The target is an Fe2OG dioxygenase domain-containing protein from Dendrobium, possibly just one domain of it.

Target sequence: MISKSLGLEFEKLYDIFKGGIQYFRFNYYPPCPSPEKVFGLCPHSDPVGLTILLQVNDLQGLQIRRKGRWLPVEVIPGAFIVNIGDIIEILCNGKYKSIVHRAVVNNEKERLSVAGFHSLNIGDLVGPIAEIVKGDELLYKSLQFEEYFKQVLASKLEGKTIIDHMKLDK

Starting minibinder: LLDALLALGSTPYATTISVLPFRDASGRRKAIVKTFPRADGKPALRVRKVTDSSPGDDAVRLELESDRGRVWRFAL

Predicted complex (target, then binder):
């Protein structure tokens, strides 16, 4: 039920990003003798709209933060992982929250991941969509994408720090 | 702006390769590729080959090689 509903909104949201900036990131984590002393990728939410992740060699390394705990994301061979980013949280006026996640390293095996990042374009507005707000209280600012992106670049990629700057003060 | 986009989210903990696909004036797909090594090392993953799109194949293709000799191939 929930995945079906998310699927419909994902298709609508993906159409918004279809004309936007897309780029890919290949992260390679070699085996680490002391995995407890090194972070593969520190905890953060993605400042883009949508991240589609492939775990190329099927080695577990992605974790999400939920209710104060880190939960591993199971590797399903050939499956894509879809992470909601900060822009979608903003567009949906907080209906869907971006997820804080991290990457951990492995002491025995290398890991390769490929993330496809989908964002808006220069000239697009980053802000709640009126059709989704539907008379609810606005929770987020609206910025032109270039201004949003400048704000992202001036910030640390740490937790949800970037998106907190987009929240409206009451 | 372009250089900053490619660097966004890079980490000193992993070798990262950022790839920005685009179309040139003829409609051919190409990619801007940049490698970000770990803080203290040479890149553990390198770009072996980038192939532009061609008629009948609208994909940019990459070959990546790890310092352990493993090769991966992708179509973007």

Every structure and effect described here comes from computational prediction, with nothing measured in a laboratory.

The first trial is R48V, and this variant is predicted to engage the target about as strongly as the starting design does. Position 48 lies in the binder's third strand, where neither the long, charged arginine nor the small valine makes steady contact with the target. Elsewhere, binder Y13 gains packing against target P30 and hydrogen bonds to the backbone of P30 and P31, but these bring no clear advantage. The starting design is kept.

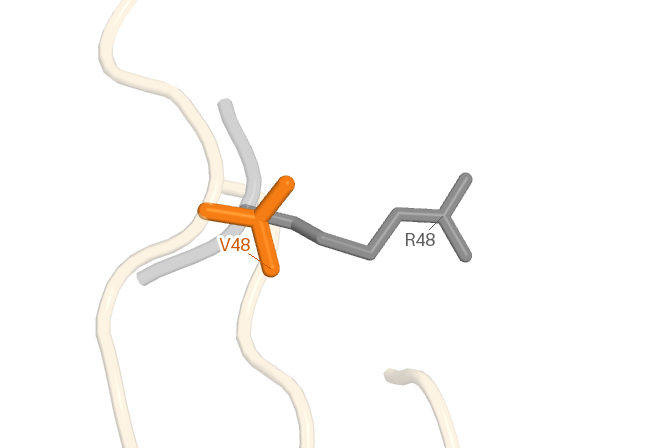
Close-up of R48V, with the old side chain in gray and the new one in orange; target residues, blue in these close-ups, are too distant to appear here. Dashes in these pictures mark polar contacts in a single prediction; the description keeps to bonds found in a majority of the models.

L76I, at the end of the binder's fifth strand, has a neutral influence on predicted binding. Leucine rests against two aromatic residues of the target, F24 and F26, while isoleucine, which branches closer to the backbone, keeps only F24. Several other binder side chains also touch F26, which may be why the loss is tolerated. L76 stays.

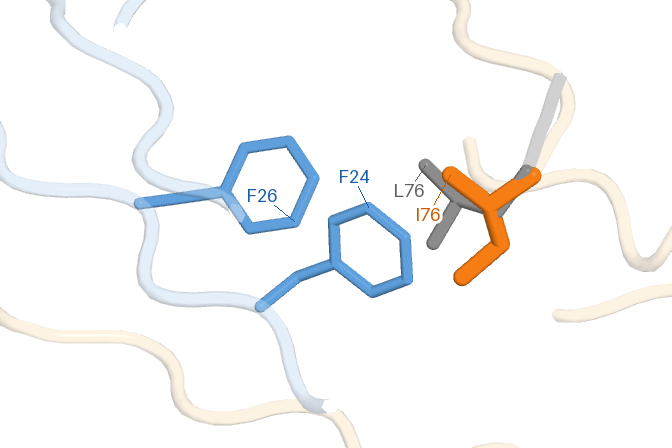
Close-up of L76I with target F24 and F26.

With F74I, in the same strand, modelled binding is impaired. The phenylalanine ring spans a hydrophobic patch made of target F26, V56, L112 and V114. Isoleucine reaches only F26, and binder L62 and L76 lose their own contacts with that residue. The likely lesson is that a greasy side chain is not enough here, because it also needs the size and shape to cover the patch. F74 is retained.

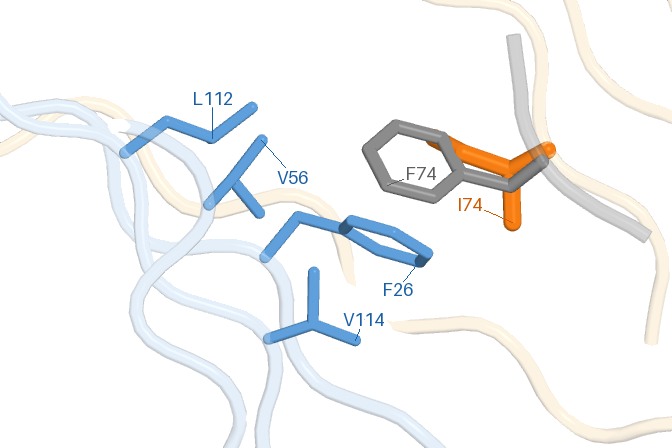
Close-up of F74I with target F26, V56, L112 and V114.

The next trial is V19M, and the computed verdict is that it makes little difference. Position 19 belongs to the binder's first strand, which pairs with a strand of the target. Both valine and methionine make backbone hydrogen bonding with target F24 and lie against F26, and the longer methionine also touches F24. Binder I17 gains contact with target F26, and binder W72 with target E110. The backbone pairing may already supply most of what this position can offer, and the mutation is dropped.

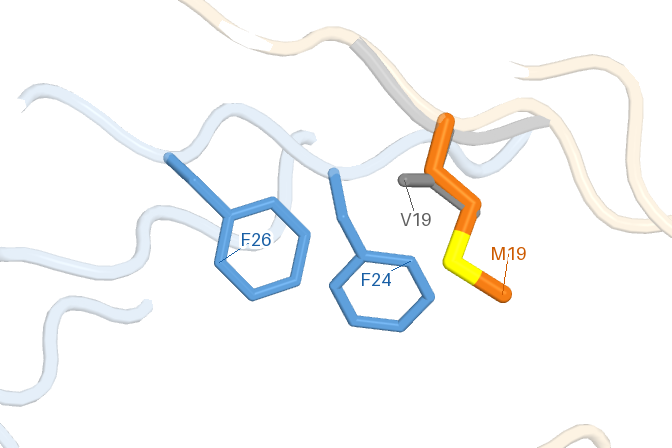
Close-up of V19M with target F24 and F26.

In the L20M variant, predicted recognition of the target is on a par with that of the best design so far. This neighboring position in the first strand leans on target Y23 with either side chain. Leucine and methionine are hydrophobic and similar in size, so they plausibly cover the tyrosine equally well. L20 remains.

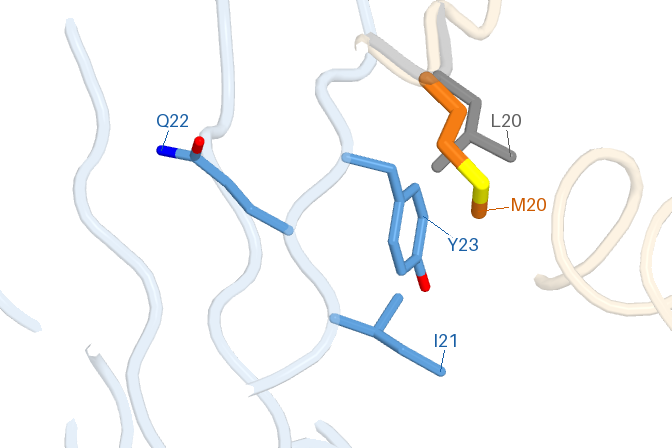
Close-up of L20M with target I21, Q22 and Y23.

The L1M variant is expected to engage the target more strongly than the best design so far. At the tip of the binder's N-terminal loop, leucine touches only target F149, which sits in a helix. Methionine keeps that contact and extends to K150 and L153. Its flexible, unbranched chain probably settles along the helix more easily, meeting both the hydrophobic residues and the nonpolar stem of the lysine. L1M is carried forward.

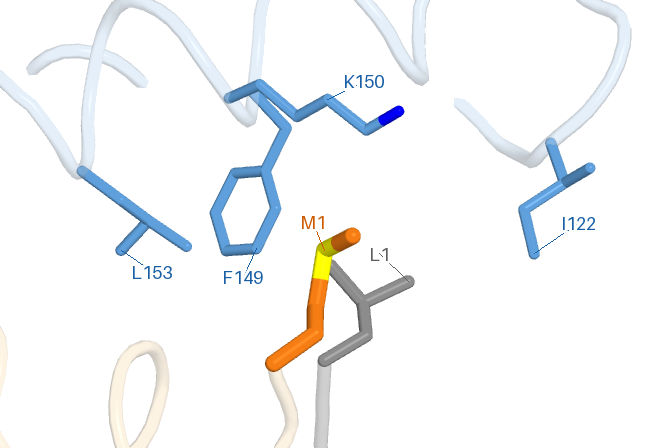
Close-up of L1M with target I122, F149, K150 and L153.

F74N, in the binder's fifth strand, disfavors binding in the prediction. Like isoleucine before it, asparagine holds on to target F26 but gives up V56, L112 and V114. Its polar amide is also a poor match for such a nonpolar surface. Since a hydrophobic and a polar replacement lose the same contacts, the simplest inference is that both lack the reach of the aromatic ring. The design keeps F74.

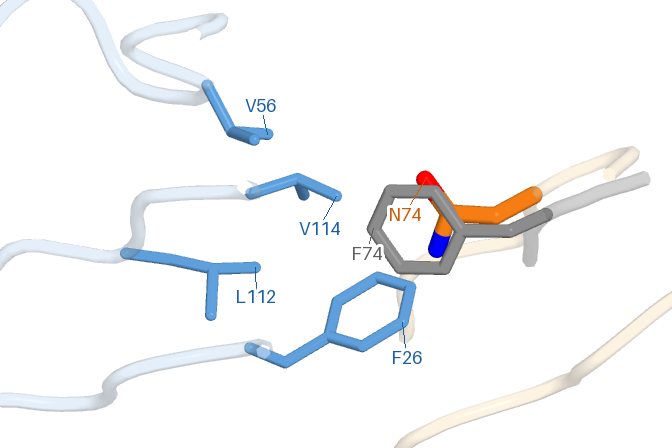
Close-up of F74N with target F26, V56, L112 and V114.

Under L45I, predicted binding is preserved. This residue in the binder's third strand sits against target Y28 as either leucine or isoleucine, and binder I17 picks up a contact with target F26. Moving the branch point of the side chain seems to matter little as long as the tyrosine still has a hydrophobic neighbor. The mutation is not adopted.

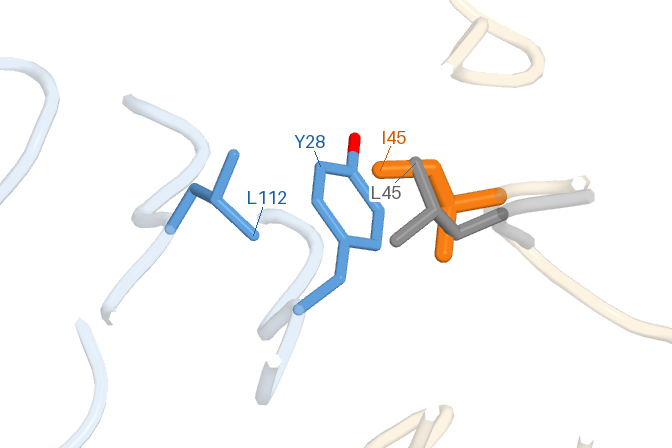
Close-up of L45I with target Y28 and L112.

For L64F, the modelled effect is inconsequential. In the binder's fourth strand, leucine already meets target F26, and phenylalanine meets the same residue without finding another. Binder W72 gains a contact with target E110. An aromatic ring can pair well with another ring, but here the added bulk apparently contributes nothing beyond what leucine provides. L64 is kept.

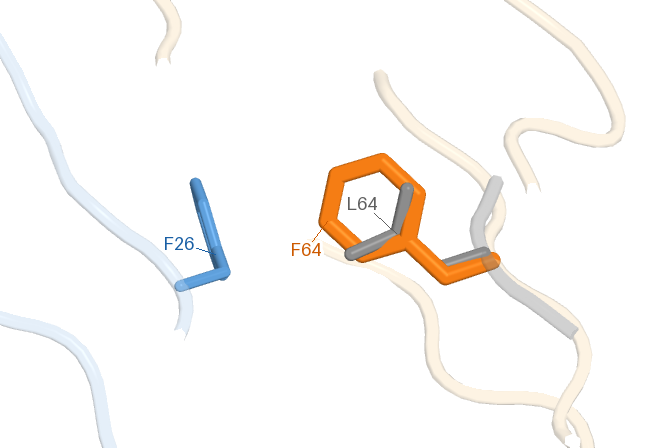
Close-up of L64F with target F26.

In the S18D variant, computed recognition of the target is improved over the best design so far. Serine, in the binder's first strand, forms a hydrogen bond with target R25. Aspartate presses against that arginine and forms a salt bridge with it. Binder Y13 also gains contact with target P31, and binder W72 with target E110. The gain most likely comes from giving the positive arginine a negatively charged partner, held in place by the paired strands. S18D joins L1M in the design.

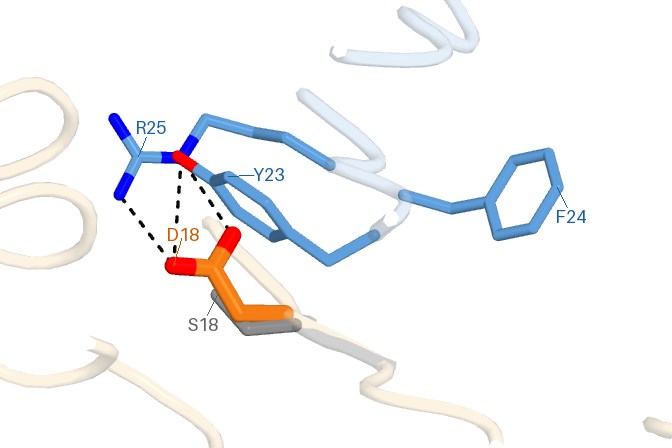
Close-up of S18D with target Y23, F24 and R25.

The A14Q variant is predicted to engage the target less strongly than the best design so far. Alanine, in the loop just before the binder's first strand, tucks against target Y29. Glutamine keeps this contact and adds hydrogen bonds to target N27 and Y29, while binder T16 loses its hydrogen bond to N27 and merely rests against it. Farther away, binder S66 gains a hydrogen bond to target E110, and binder R68 comes into contact with the same glutamate.

These contacts do not readily explain the decline. One possibility is that glutamine competes with T16 for N27 and fits a small space less comfortably than alanine does. Extra hydrogen bonds evidently do not guarantee a better prediction, and A14 stays.

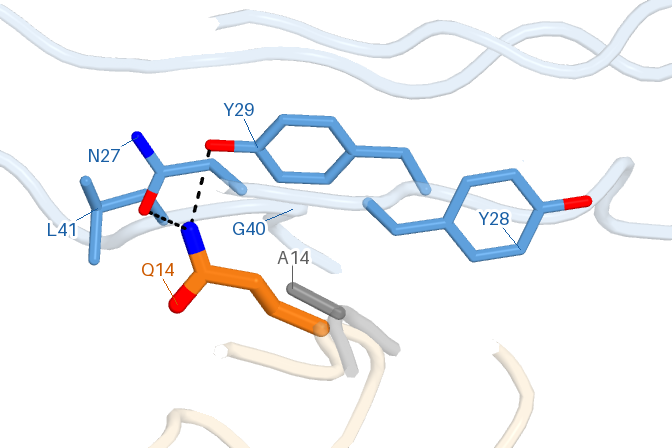
Close-up of A14Q with target N27, Y28, Y29, G40 and L41.

L45V has a neutral influence on modelled binding. Valine is one carbon shorter than leucine, yet it still reaches target Y28 from the binder's third strand. Together with the isoleucine result, this suggests that position 45 accepts a range of branched hydrophobic side chains. Leucine is retained.

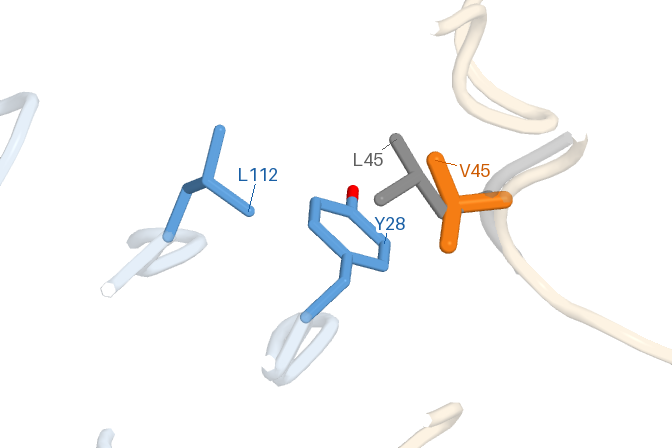
Close-up of L45V with target Y28 and L112.

With L5V, expected binding is maintained. In the best design so far, this leucine in the binder's N-terminal loop touches target Y23 and makes a backbone hydrogen bond to target R25. Valine keeps Y23, loses the hydrogen bond and gains contact with target F149. The loop may simply be able to adopt several similarly favorable arrangements. L5V is not carried forward.

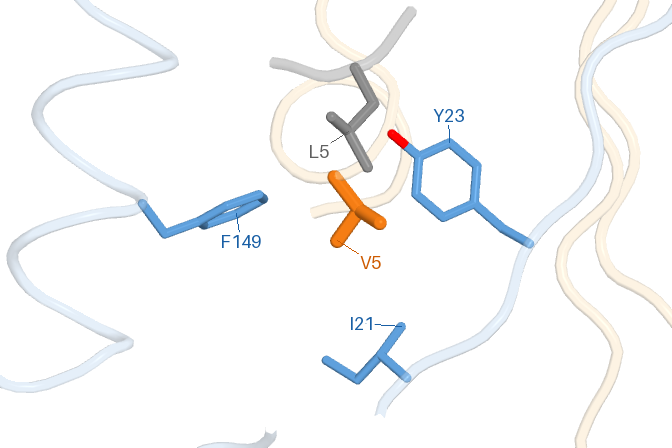
Close-up of L5V, with the old binder overlaid on the new pose, showing target I21, Y23 and F149.

The computed verdict on Y13W is that it changes little. From the loop before the binder's first strand, tyrosine contacts target P30, P31, C32, V38 and V105 and hydrogen bonds to the backbone of P31. Tryptophan keeps all of that packing, adds Y29 and P33, and bonds to the backbone of P30 instead. Binder L6 also gains contacts with target P47 and F117, and binder P12 with target V38.

Both residues offer a flat ring for the prolines and a donor for a backbone carbonyl. Tyrosine may therefore already meet the needs of this site, leaving little to gain from a wider footprint. Y13 remains.

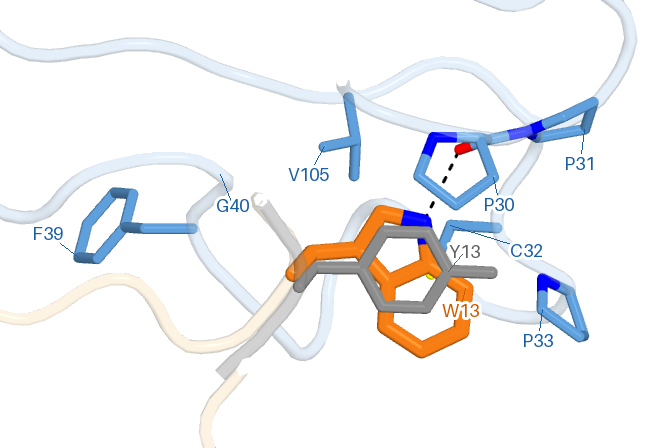
Close-up of Y13W with target P30, P31, C32, P33, F39, G40 and V105.

In the L5F variant, predicted recognition is about equal to that of the best design so far. Leucine's contact with target Y23 and its backbone hydrogen bond to R25 both disappear, and phenylalanine only grazes target L153. Since valine also gives up that hydrogen bond without a penalty, the interface seems to depend little on the exact contacts of this loop position. The design keeps L5.

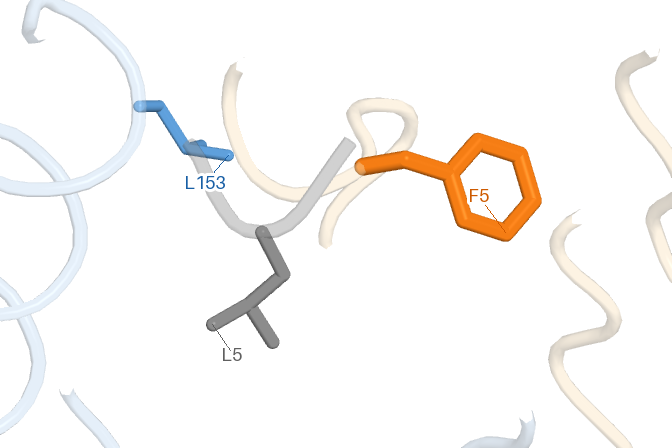
Close-up of L5F, with the old binder overlaid on the new pose, showing target L153.

The T15Q variant is predicted to engage the target more strongly than the best design so far. At the start of the binder's first strand, threonine and glutamine show the same backbone pairing with target Y28, and the new side chain makes no steady contact of its own. The one addition is a hydrogen bond from binder Y13 to the backbone of target P30. Glutamine may subtly reposition the preceding loop, but that bond also appears with R48V to no benefit, so the contacts leave the gain largely unexplained. T15Q is carried forward.

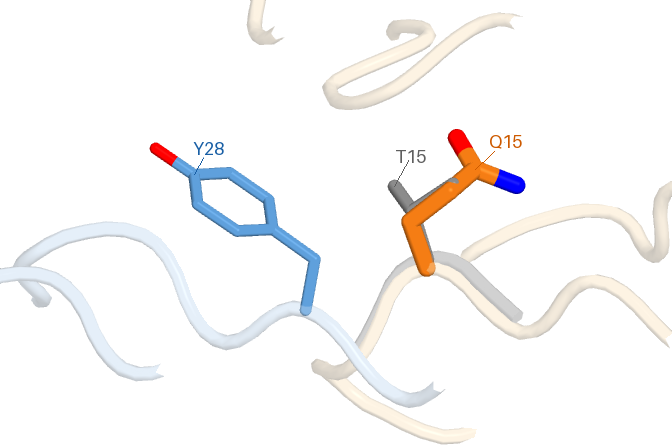
Close-up of T15Q with target Y28.

The best design overall carries L1M+T15Q+S18D. It is predicted to bind far better than the starting design, and its interface is modelled with confidence.

Final minibinder: MLDALLALGSTPYAQTIDVLPFRDASGRRKAIVKTFPRADGKPALRVRKVTDSSPGDDAVRLELESDRGRVWRFAL

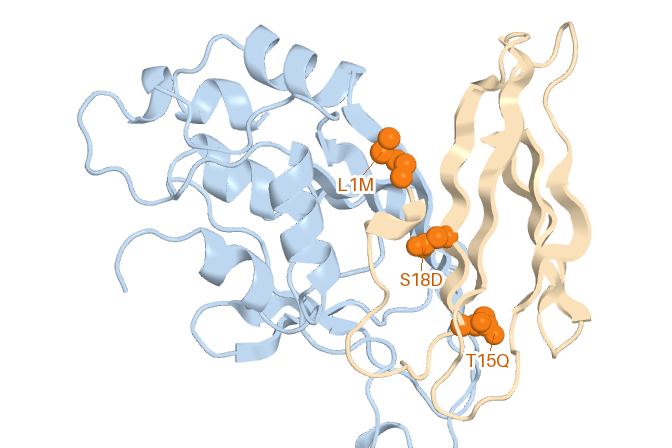
The whole final complex, with the target in pale blue, the binder in pale orange and the side chains that differ from the start as orange spheres.

For this target, the predictions favor a binder built around strand pairing, with the backbone of binder positions 15, 17 and 19 hydrogen bonded to target Y28, F26 and F24. Along that strand, they favor aspartate at 18 opposite target R25 and glutamine at 15, although the reason for the glutamine is unclear. Binder T16 supplies a hydrogen bond to target N27.

Beside the paired strands, the predictions favor a hydrophobic face anchored by binder F74, whose ring covers target F26, V56, L112 and V114. The surrounding positions 19, 20, 45, 64 and 76 tolerate the hydrophobic substitutions tried, with no clear gain. Binder W72 against target Y28 and L112, and the salt bridge from binder R70 to target E110, are present in both the starting and final models but remain untested.

In the binder's loops, either tyrosine or tryptophan at 13 suits the target's proline-rich loop, and alanine is preferred to glutamine at 14. Methionine is favored at position 1, though its contacts with the target helix do not persist in the final model, so its role is uncertain. The changes the predictions argue against are a smaller side chain at 74, whether greasy or polar, and a long polar one such as glutamine at 14.